Mutating a Nanobody Against Ureidoglycolate Hydrolase

The target is ureidoglycolate hydrolase from Pseudomonadota: MNPRFAPWPAAADEVAEPARALTVEALTAEAFAPFGRVLGGGYDPTVTGFSHPGSDFWHVHDFDAGTGGQVEVLWVNYRNDSLRLRVLEAHWLTEQAIVPLGGEIVHVVCPGRDDDPRTPDLARLRAFRVGDGQGVCMQPGCWHASFVLAGQTTCLMLTRHSTTADLVEALQGRHDAVESSIVELAALGEGEVALQV

The starting nanobody, numbered sequentially rather than by an antibody scheme, is: QVQLQESGGGLVQAGGSLRLSCTTSGLYFSNARISWFRQAPGEEREFVGAIYKDTGRTDYADSVKGRFTISRDNAKNTFYLQMNSLKTEDTAVYYCAARAILAIGGILELVYWGQGTQVTVSS

Here is the predicted structure of the unmutated complex.
Amino acid sequence: MNPRFAPWPAAADEVAEPARALTVEALTAEAFAPFGRVLGGGYDPTVTGFSHPGSDFWHVHDFDAGTGGQVEVLWVNYRNDSLRLRVLEAHWLTEQAIVPLGGEIVHVVCPGRDDDPRTPDLARLRAFRVGDGQGVCMQPGCWHASFVLAGQTTCLMLTRHSTTADLVEALQGRHDAVESSIVELAALGEGEVALQV
Amino acid sequence: QVQLQESGGGLVQAGGSLRLSCTTSGLYFSNARISWFRQAPGEEREFVGAIYKDTGRTDYADSVKGRFTISRDNAKNTFYLQMNSLKTEDTAVYYCAARAILAIGGILELVYWGQGTQVTVSS
């Protein structure tokens, strides 16, 4: 095999770091409040809306793609069932909403450090089960990652068109992402985090 | 197209020093990990050390700790392996490699390798 394309050598080239555990929580608006909003749940008669025998509809959230942003509907198939956190990402210009269309995801979030939001504050890392009928909307700059318990969970996502385009170009190696950041926990000297369901 | 090019290899006497360079082009992943590996004839490729492009955090194999230092010059897209107190067992072809891990719904590892540069340590 040409050395330029050889597989990355096995685990012997990495510093051994113990897994740490993080308990996955039930999703509540109170618990999620530092990161954004919970979407869905039961009909709320205290907000703009209407209820009749055939339907309930009510206001939940006004999605914000940011100044000059075009809202994008995105489809995501999540398949990562490792339940081991190694990497976090954040988007700087837009909120991002994620709604499973069936099944559930495990959604990991943390804020940026108060003195440097470009670094995740791993002391405030939390994980939530996001199930059928509910979703989340993360505020801009929320560090996050998503997992499944098994197989595939398909989600509707609301985001910003330019953020998706920027990230795709970066994933294809054409330029560094400018609307998003990606941080490996090991680069911060932190071990992987095991998610306990 | 990502390319990595090693330079600075050569012949050096035991106890001497040598600095290798890894110049990168097209490597746009700010979260990349740049690693040095070495391979002696008939041996498996051995991890030497690594540096994270974004944080500058370094890791070293036990066999080189205290003798080798990895550094970066992000403005020049260049990474260095400073080798001091060289021993004959440090003789090998030295490779730089870059790895990026991407989080989008899972783990995607992108790996790129250089061509290698020969280091020969004579007694």
């Amino acid at each position: 095999m040409n050395p330029r394309f050889a597989p990355w050598p096995a685990a012997a080239d990495e510093v051994a770091e113990p897994a740490r555990a993080l308990t996955v929580e039930a999703l509540t608006a109170e618990a999620f409040a530092p990161f954004g909003r919970v979407l869905g749940g039961g009909y709320d008669p205290t907000v703009t809306g209407f209820s009749h025998p055939g339907s309930d509809f009510w206001h939940v959230h006004d999605f914000d793609a940011g100044t000059g942003g075009q809202v994008e509907v995105l489809w995501v198939n999540y398949r990562n069932d490792s339940l081991r956190l190694r990497v976090l990402e954040a988007h700087w210009l837009t909120e991002q909403a994620i709604v499973p269309l069936g099944g559930e995801i495990v959604h990991v979030v943390c804020p940026g450090r108060d003195d440097d939001p470009r670094t995740p504050d791993l002391a405030r890392l939390r994980a939530f089960r996001v199930g059928d009928g509910q979703g989340v909307c993360m505020q801009p700059g929320c560090w996050h990652a998503s997992f499944v318990l098994a197989g595939q969970t398909t989600c509707l996502m609301l985001t910003r068109h330019s953020t998706t385009a920027d990230l795709v170009e970066a994933l294809q190696g054409r330029h560094d992402a400018v609307e998003s950041s990606i941080v490996e926990l090991a680069a911060l000297g932190e071990g992987e985090v095991a998610l306990q369901v | 197209q990502v390319q990595l090019q090693e330079s600075g290899g050569g012949l050096v006497q035991a106890g001497g020093s040598l600095r290798l360079s890894c110049t990168t082009s097209g490597l746009y992943f700010s979260n990349a990990r740049i690693s040095w590996f070495r391979q002696a004839p008939g041996e498996e490729r051995e991890f030497v050390g690594a540096i994270y492009k974004d944080t500058g955090r370094t890791d070293y194999a036990d066999s080189v700790k205290g003798r080798f230092t990895i550094s970066r010059d992000n403005a020049k897209n260049t990474f260095y392996l400073q080798m001091n107190s060289l021993k004959t067992e440090d003789t090998a072809v030295y490779y730089c490699a870059a790895r990026a891990i991407l989080a989008i719904g899972g783990i995607l590892e992108l790996v790129y390798w250089g061509q290698g540069t020969q280091v020969t340590v004579s007694s």

All structures and changes in binding described here are computed predictions, not measurements.

1. The first trial puts tryptophan in place of the binder's Tyr28, which lies in CDR1 against the target loop from Gly173 to Asp176. The mutation is predicted to be harmless but no help, and the starting design remains the current lead. Tryptophan adds a hydrogen bond to the Arg174 backbone but leaves Asp176, perhaps an even trade.

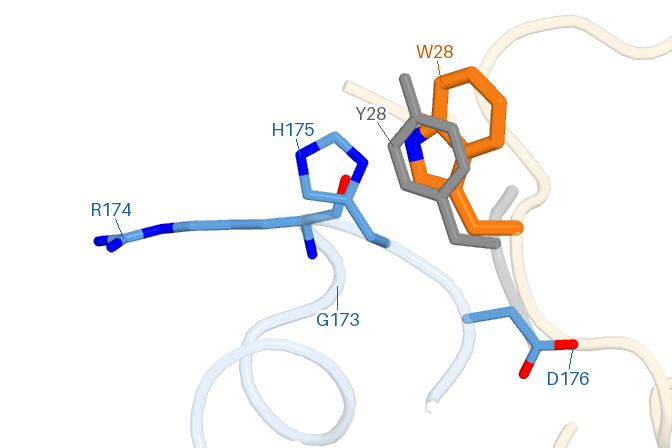
Tryptophan (orange) in place of Tyr28 (gray), beside target residues Gly173 to Asp176 (blue). Each close-up shows one of several predicted models, with close polar atoms joined by dashes; the text counts only contacts that most of the models share.

2. Threonine goes in place of Arg99 in CDR3. The arginine rests on the target's Trp8 and forms salt bridges with Glu14 and Glu184, despite the like charge of Arg86 nearby. The design ranks far lower and is dropped. Its pose is too uncertain to interpret, but a short, neutral side chain presumably cannot replace those charge pairs.

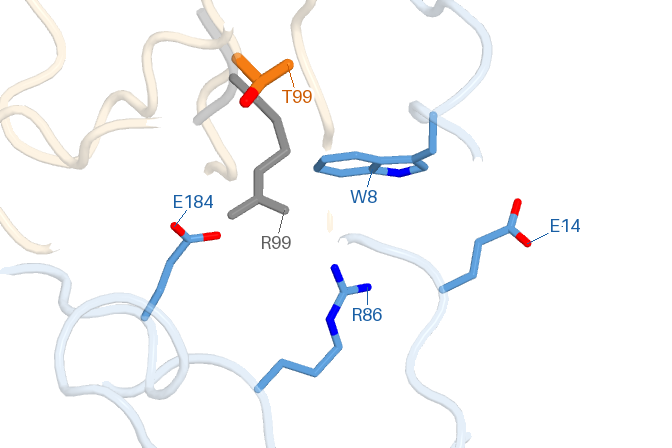
Threonine in place of Arg99, with target Trp8, Glu14, Arg86 and Glu184.

3. Tyrosine goes in place of Phe29 in CDR1, and phenylalanine in place of Leu102 in CDR3. Phe29 only grazes the target around Ala170 and Gly173, while Leu102 leans on the target's helical Leu171. The modelled interaction gets stronger, and this becomes the current lead. Tyr29 hydrogen-bonds to the backbones of Ala170 and Gly173, and Phe102 spans Leu171 and Ile182. Elsewhere, the binder's Val111 gains a backbone hydrogen bond with Arg4, and Arg99 loses Glu14. The added hydroxyl or the broader hydrophobic surface could each explain the gain.

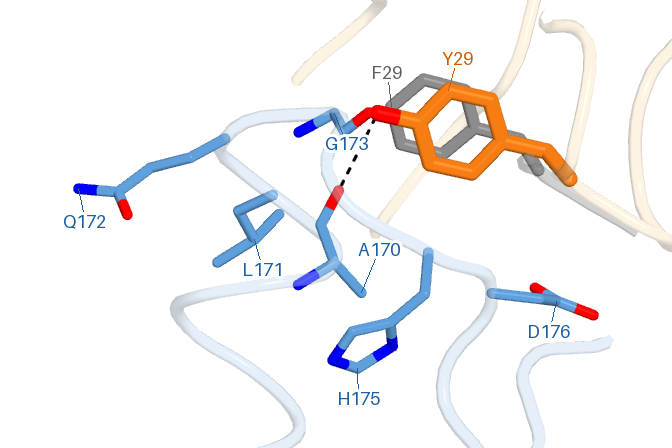
Tyrosine in place of Phe29, with target Ala170 to Gly173, His175 and Asp176.

4. Two CDR3 mutations come together: lysine in place of Arg99, which still contacts the target's Trp8 and Glu184, and leucine in place of Tyr112, which touches its Pro3. The pair is predicted to diminish binding greatly and is discarded. Leu112 shifts to Phe5. Lysine stays on Trp8 and near Arg86 but loses the Glu184 salt bridge. Positive charge may be insufficient without arginine's reach, although the leucine could share the blame.

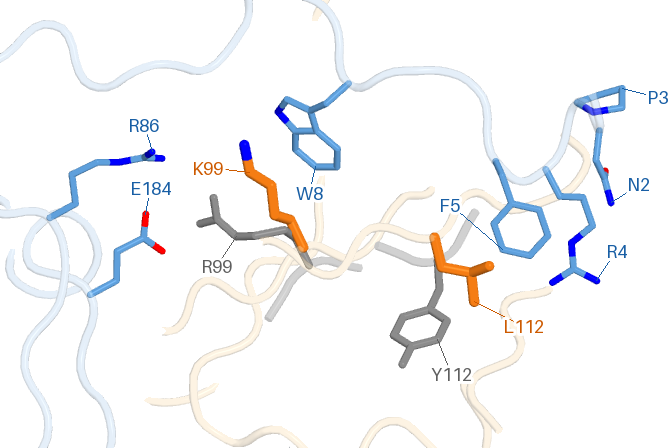
Lysine in place of Arg99 and leucine in place of Tyr112, with target Asn2 to Phe5, Trp8, Arg86 and Glu184.

5. In CDR1, phenylalanine goes in place of Tyr28, which contacts the target's Arg174 to Asp176, and lysine in place of Arg33, which pairs with its Asp13. The design ranks higher and takes over as the current lead. Phe28 covers Gly173 as well, while Lys33 has no stable partner in this model. The binder's Phe102 also gains Ala170, and Ala97 settles on Trp8. Closer packing may outweigh the lost salt bridge, but neither mutation is tested alone.

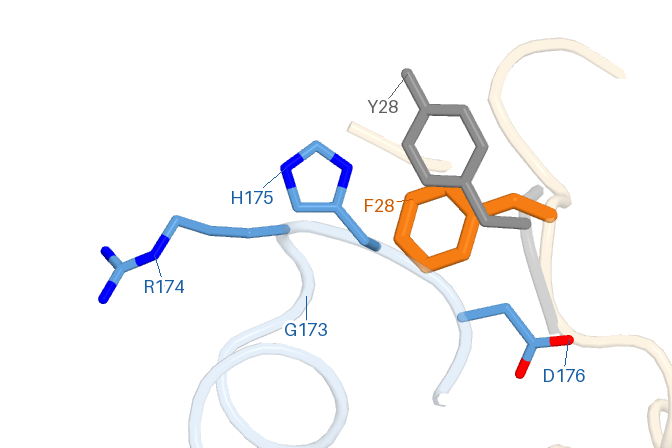
Phenylalanine in place of Tyr28, beside target Gly173 to Asp176.

6. This trial puts tyrosine in place of CDR2's Arg57, which lies on the target's Gly189, and glycine in place of CDR3's Ala103, which touches its Val87. The rank hardly moves, so the current lead stands. Tyr57 keeps the Gly189 contact, while Gly103 only skims Val87, Glu89 and Ile182. Either both mutations matter little or their effects cancel.

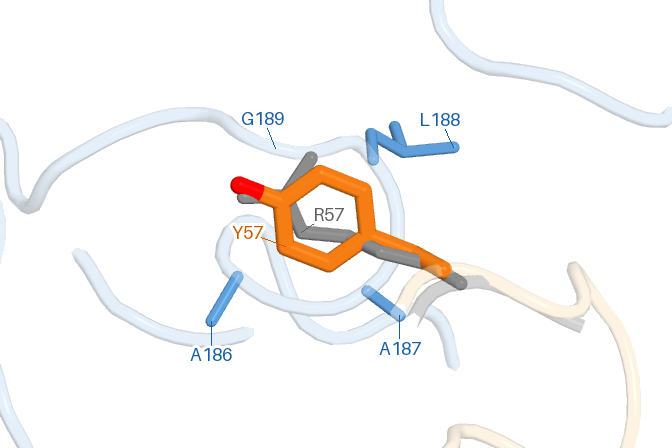
Tyrosine in place of Arg57, beside target Ala186 to Gly189.

7. Serine goes in place of Gly106, a CDR3 residue that brushes the target's Asn80. The modelled interaction is essentially unchanged, and the mutation is not kept. Serine makes fuller contact with Asn80, but touching this polar loop residue seems to offer little.

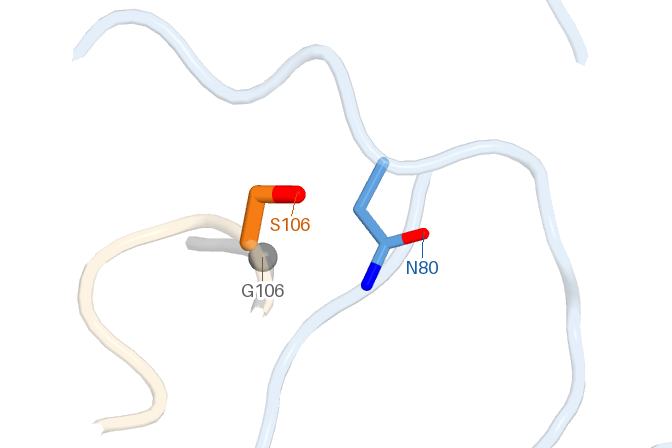
Serine in place of Gly106, next to target Asn80.

8. Glycine goes in place of Tyr52, whose ring in CDR2 covers the target's helical Ala186 and Ala187. This is predicted to be very harmful and is rejected. Glycine makes no lasting contact, and the binder's Thr55 and Arg57 also lose their hold on Ala187 and Gly189. The ring probably both buries the small alanines and supports the rest of CDR2.

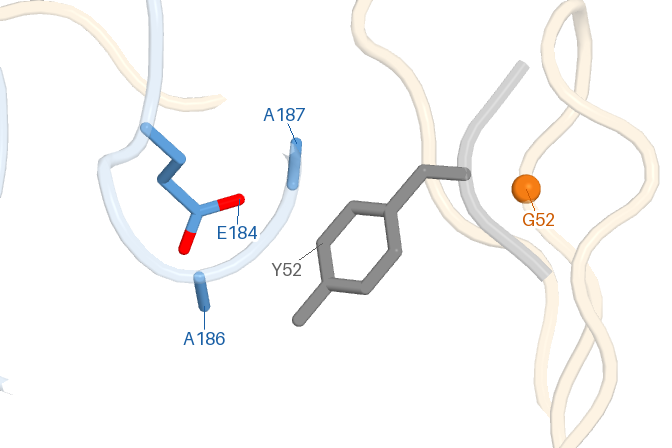
Glycine in place of Tyr52, with target Glu184, Ala186 and Ala187.

9. Methionine goes in place of CDR2's Thr55, which hydrogen-bonds to the backbone of target Ala187. Phenylalanine goes in place of CDR3's Leu110, which lightly touches the target's Arg4, Phe5, Ala170 and Leu171. The design ranks about level with the current lead, which is retained. Met55 gives up the hydrogen bond and nestles against Val183, Ala187 and Leu188, while Phe110 meets Leu171. Added hydrophobic contact may just balance the polar loss.

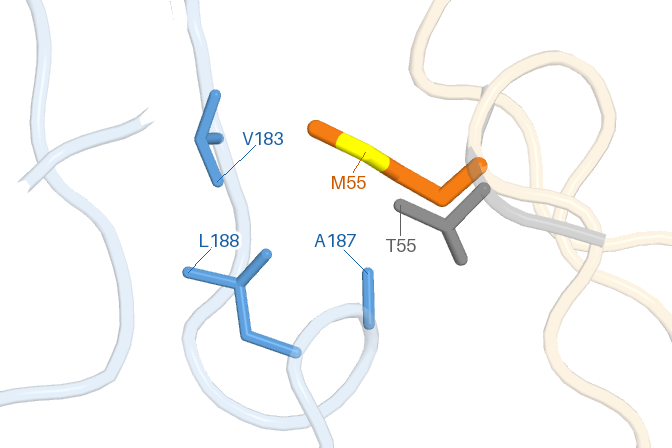
Methionine in place of Thr55, with target Val183, Ala187 and Leu188.

10. Tryptophan goes in place of Arg99, which sits on the target's Trp8 and pairs with Glu184. The modelled interaction gets much weaker, and the arginine stays. Tryptophan finds no consistent contact, and the binder's Ala97 and Val111 both lose Trp8. Together with the threonine and lysine trials, this suggests that the site needs arginine's particular combination of length, shape and charge.

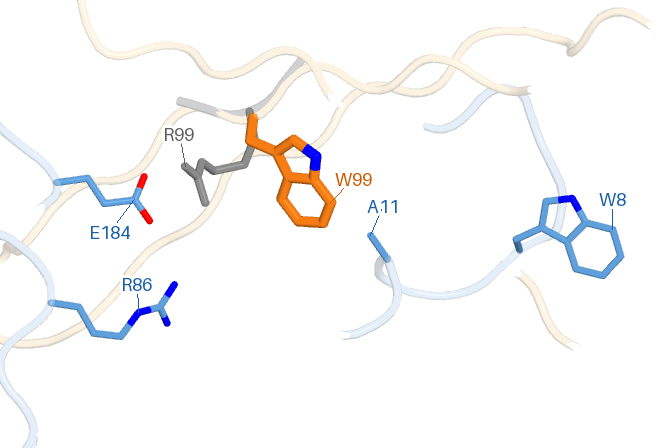
Tryptophan in place of Arg99, with target Trp8, Ala11, Arg86 and Glu184.

11. Glycine in place of Ala103 is now tried alone, removing the methyl group that touches Val87 on a target strand. It is predicted to boost binding and joins the current lead. Gly103 only skims Val87, Glu89 and Ile182, so new contacts do not explain the gain. Glycine may relieve crowding or let CDR3 bend more comfortably. The result also suggests that Tyr57 offset this benefit in trial 6.

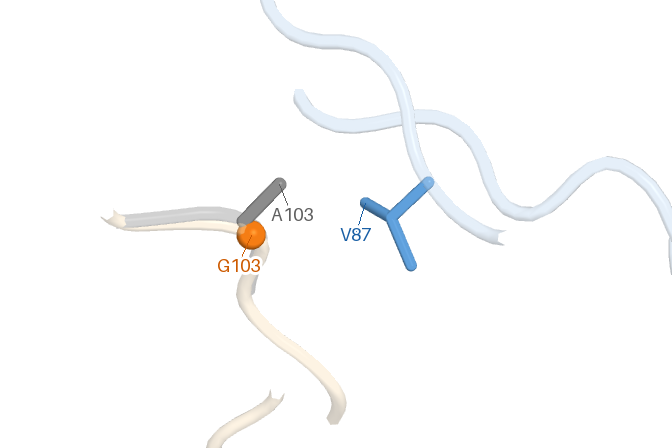
Glycine in place of Ala103, beside target Val87.

12. Isoleucine goes in place of Leu108, a CDR3 residue resting on the target's Phe5. The design ranks neither better nor worse, leaving the current lead in place. Ile108 contacts Leu171 instead, apparently exchanging one hydrophobic partner for a comparable one.

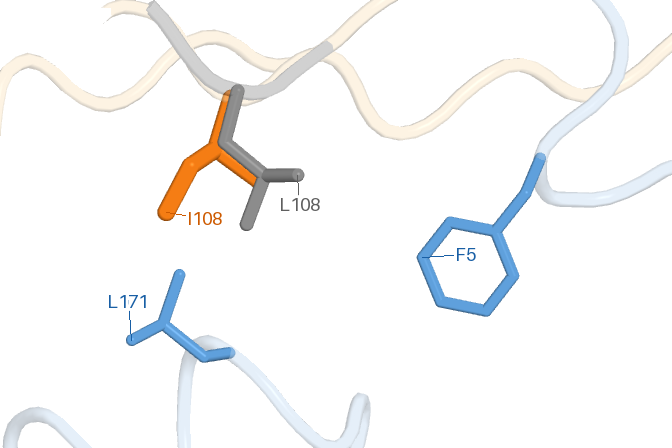
Isoleucine in place of Leu108, with target Phe5 and Leu171.

13. Arginine goes in place of Gly103, which lies just within reach of the target's Val87, Glu89 and Ile182. The design ranks far worse and is set aside. Arginine contacts Val87, Ala145 and Phe147 and hydrogen-bonds to the Ser146 backbone, but the binder's Phe102 loses Leu167 and Ile107 loses Arg86. Since glycine outranks both alanine and arginine, bulk here probably disturbs the fit of CDR3.

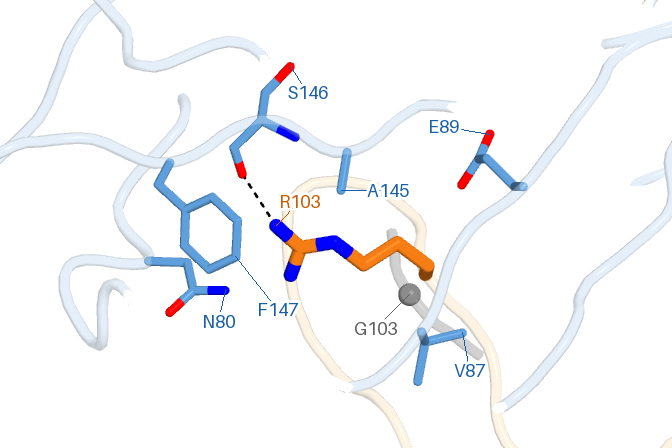
Arginine in place of Gly103, with target Val87, Glu89 and Ala145 to Phe147.

14. Lysine goes in place of CDR1's Ser30, which hydrogen-bonds to target Asp176 through both side chain and backbone. Leucine goes in place of Gly106, at the edge of target Asn80. The pair is predicted to be harmful and is not adopted. Lys30 keeps the backbone bond and forms a salt bridge with Asp176, while Leu106 presses on Asn80. A flexible salt bridge may be worth less than serine's compact hydrogen bond, or leucine may suit its polar neighbor poorly.

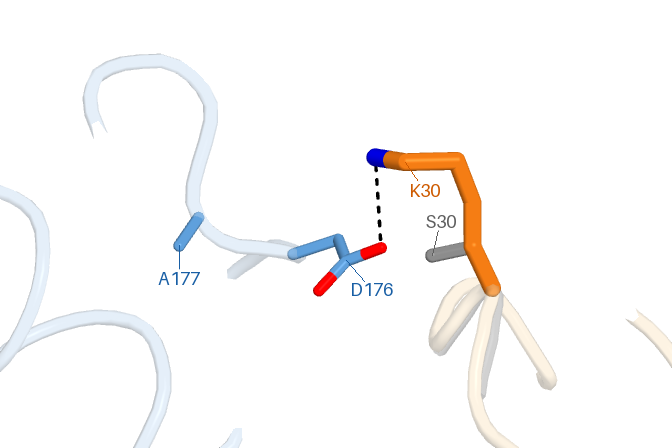
Lysine in place of Ser30, beside target Asp176 and Ala177.

15. Tyrosine goes in place of both Phe28, on the target's Gly173 to Asp176, and CDR3's Val111, which touches its Trp8 and bonds to its Arg4 backbone. The modelled interaction gets weaker, so both are rejected. Tyr28 lacks the Asp176 contact. Tyr111 keeps the backbone bond and spreads across Phe5 to Trp8, but the binder's Phe102 loses Leu167 and Ala170. The larger side chain may shift CDR3, though the reversal at position 28 could also contribute.

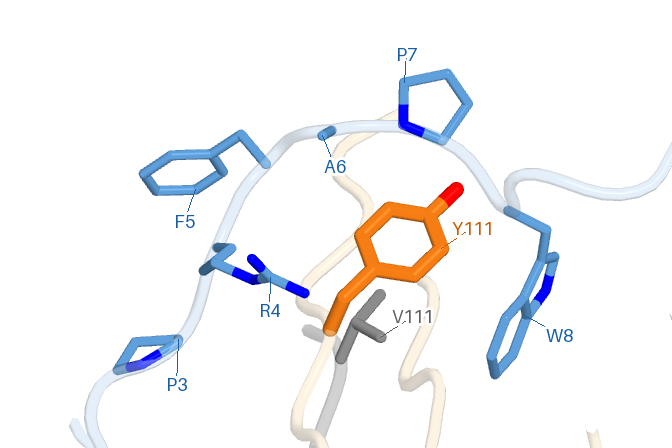
Tyrosine in place of Val111, along target Pro3 to Trp8.

16. Arginine goes in place of Asn31, a CDR1 residue in faint contact with the target's Ile182. The design ranks lower, and the current lead holds. Arg31 lies against Ile182 and hydrogen-bonds to its backbone, so the contacts do not account for the decline. Confining a long, charged side chain there may cost more than it returns.

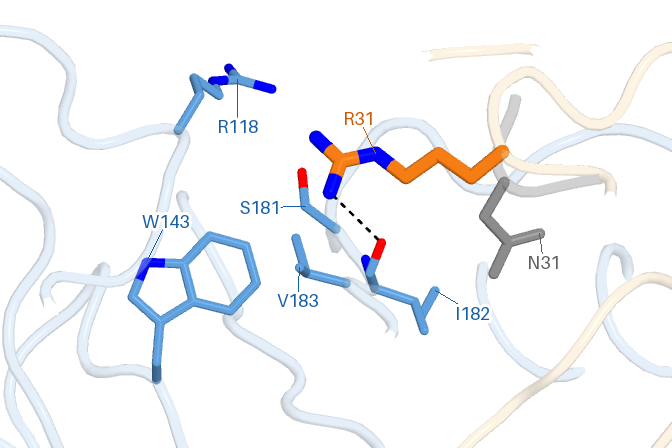
Arginine in place of Asn31, with target Arg118, Trp143 and Ser181 to Val183.

17. Isoleucine goes in place of CDR2's Asp59, which grazes the target's Val15, and glycine in place of Leu110, which now rests on its Phe5. These mutations are predicted to diminish binding sharply and are dropped. Ile59 scarcely reaches Glu14, Gly110 has no steady partner, and the binder's Phe102 loses Leu167, Ala170 and Ile182. Leu110 plausibly braces CDR3, although an effect of the isoleucine cannot be excluded.

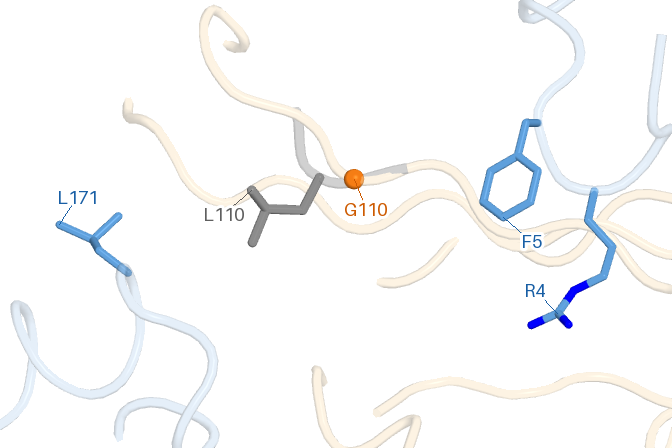
Glycine in place of Leu110, with target Arg4, Phe5 and Leu171.

The best design is the one from trial 11, carrying Phe28, Tyr29, Lys33, Phe102 and Gly103. It ranks far higher than the start, and its interface is predicted with confidence. Its sequence is: QVQLQESGGGLVQAGGSLRLSCTTSGLFYSNAKISWFRQAPGEEREFVGAIYKDTGRTDYADSVKGRFTISRDNAKNTFYLQMNSLKTEDTAVYYCAARAIFGIGGILELVYWGQGTQVTVSS

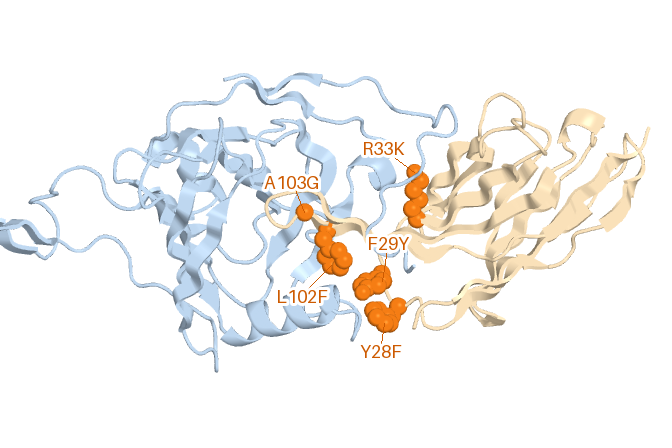
The final complex, with the target pale blue, the binder pale orange and side chains that differ from the start as orange spheres.

Against this target, the predictions favor a binder with arginine at position 99, lying on the target's Trp8 and pairing with Glu184, and a ring such as Tyr52 over Ala186 and Ala187. They favor glycine at 103, beside the target's Val87. Evidence from paired mutations also supports phenylalanine at 102, against Leu167, Ala170, Leu171 and Ile182, and a hydrophobic side chain at 110, near Phe5.

In the best model, the binder's Phe28, Tyr29 and Ser30 hold the target from Ala170 to Asp176 through ring packing and hydrogen bonds. Its Phe37, Ala97, Val111 and Trp113 gather around the target's Trp8 and Pro9, while Lys33, Arg57 and Glu109 pair with Glu14, Glu17 and Arg86, respectively.

The predictions argue against replacing Arg99, stripping the side chain from position 52, or putting arginine at 31 or 103. Extra contacts deserve particular caution when they come with Phe102 losing part of its hold on the target helix.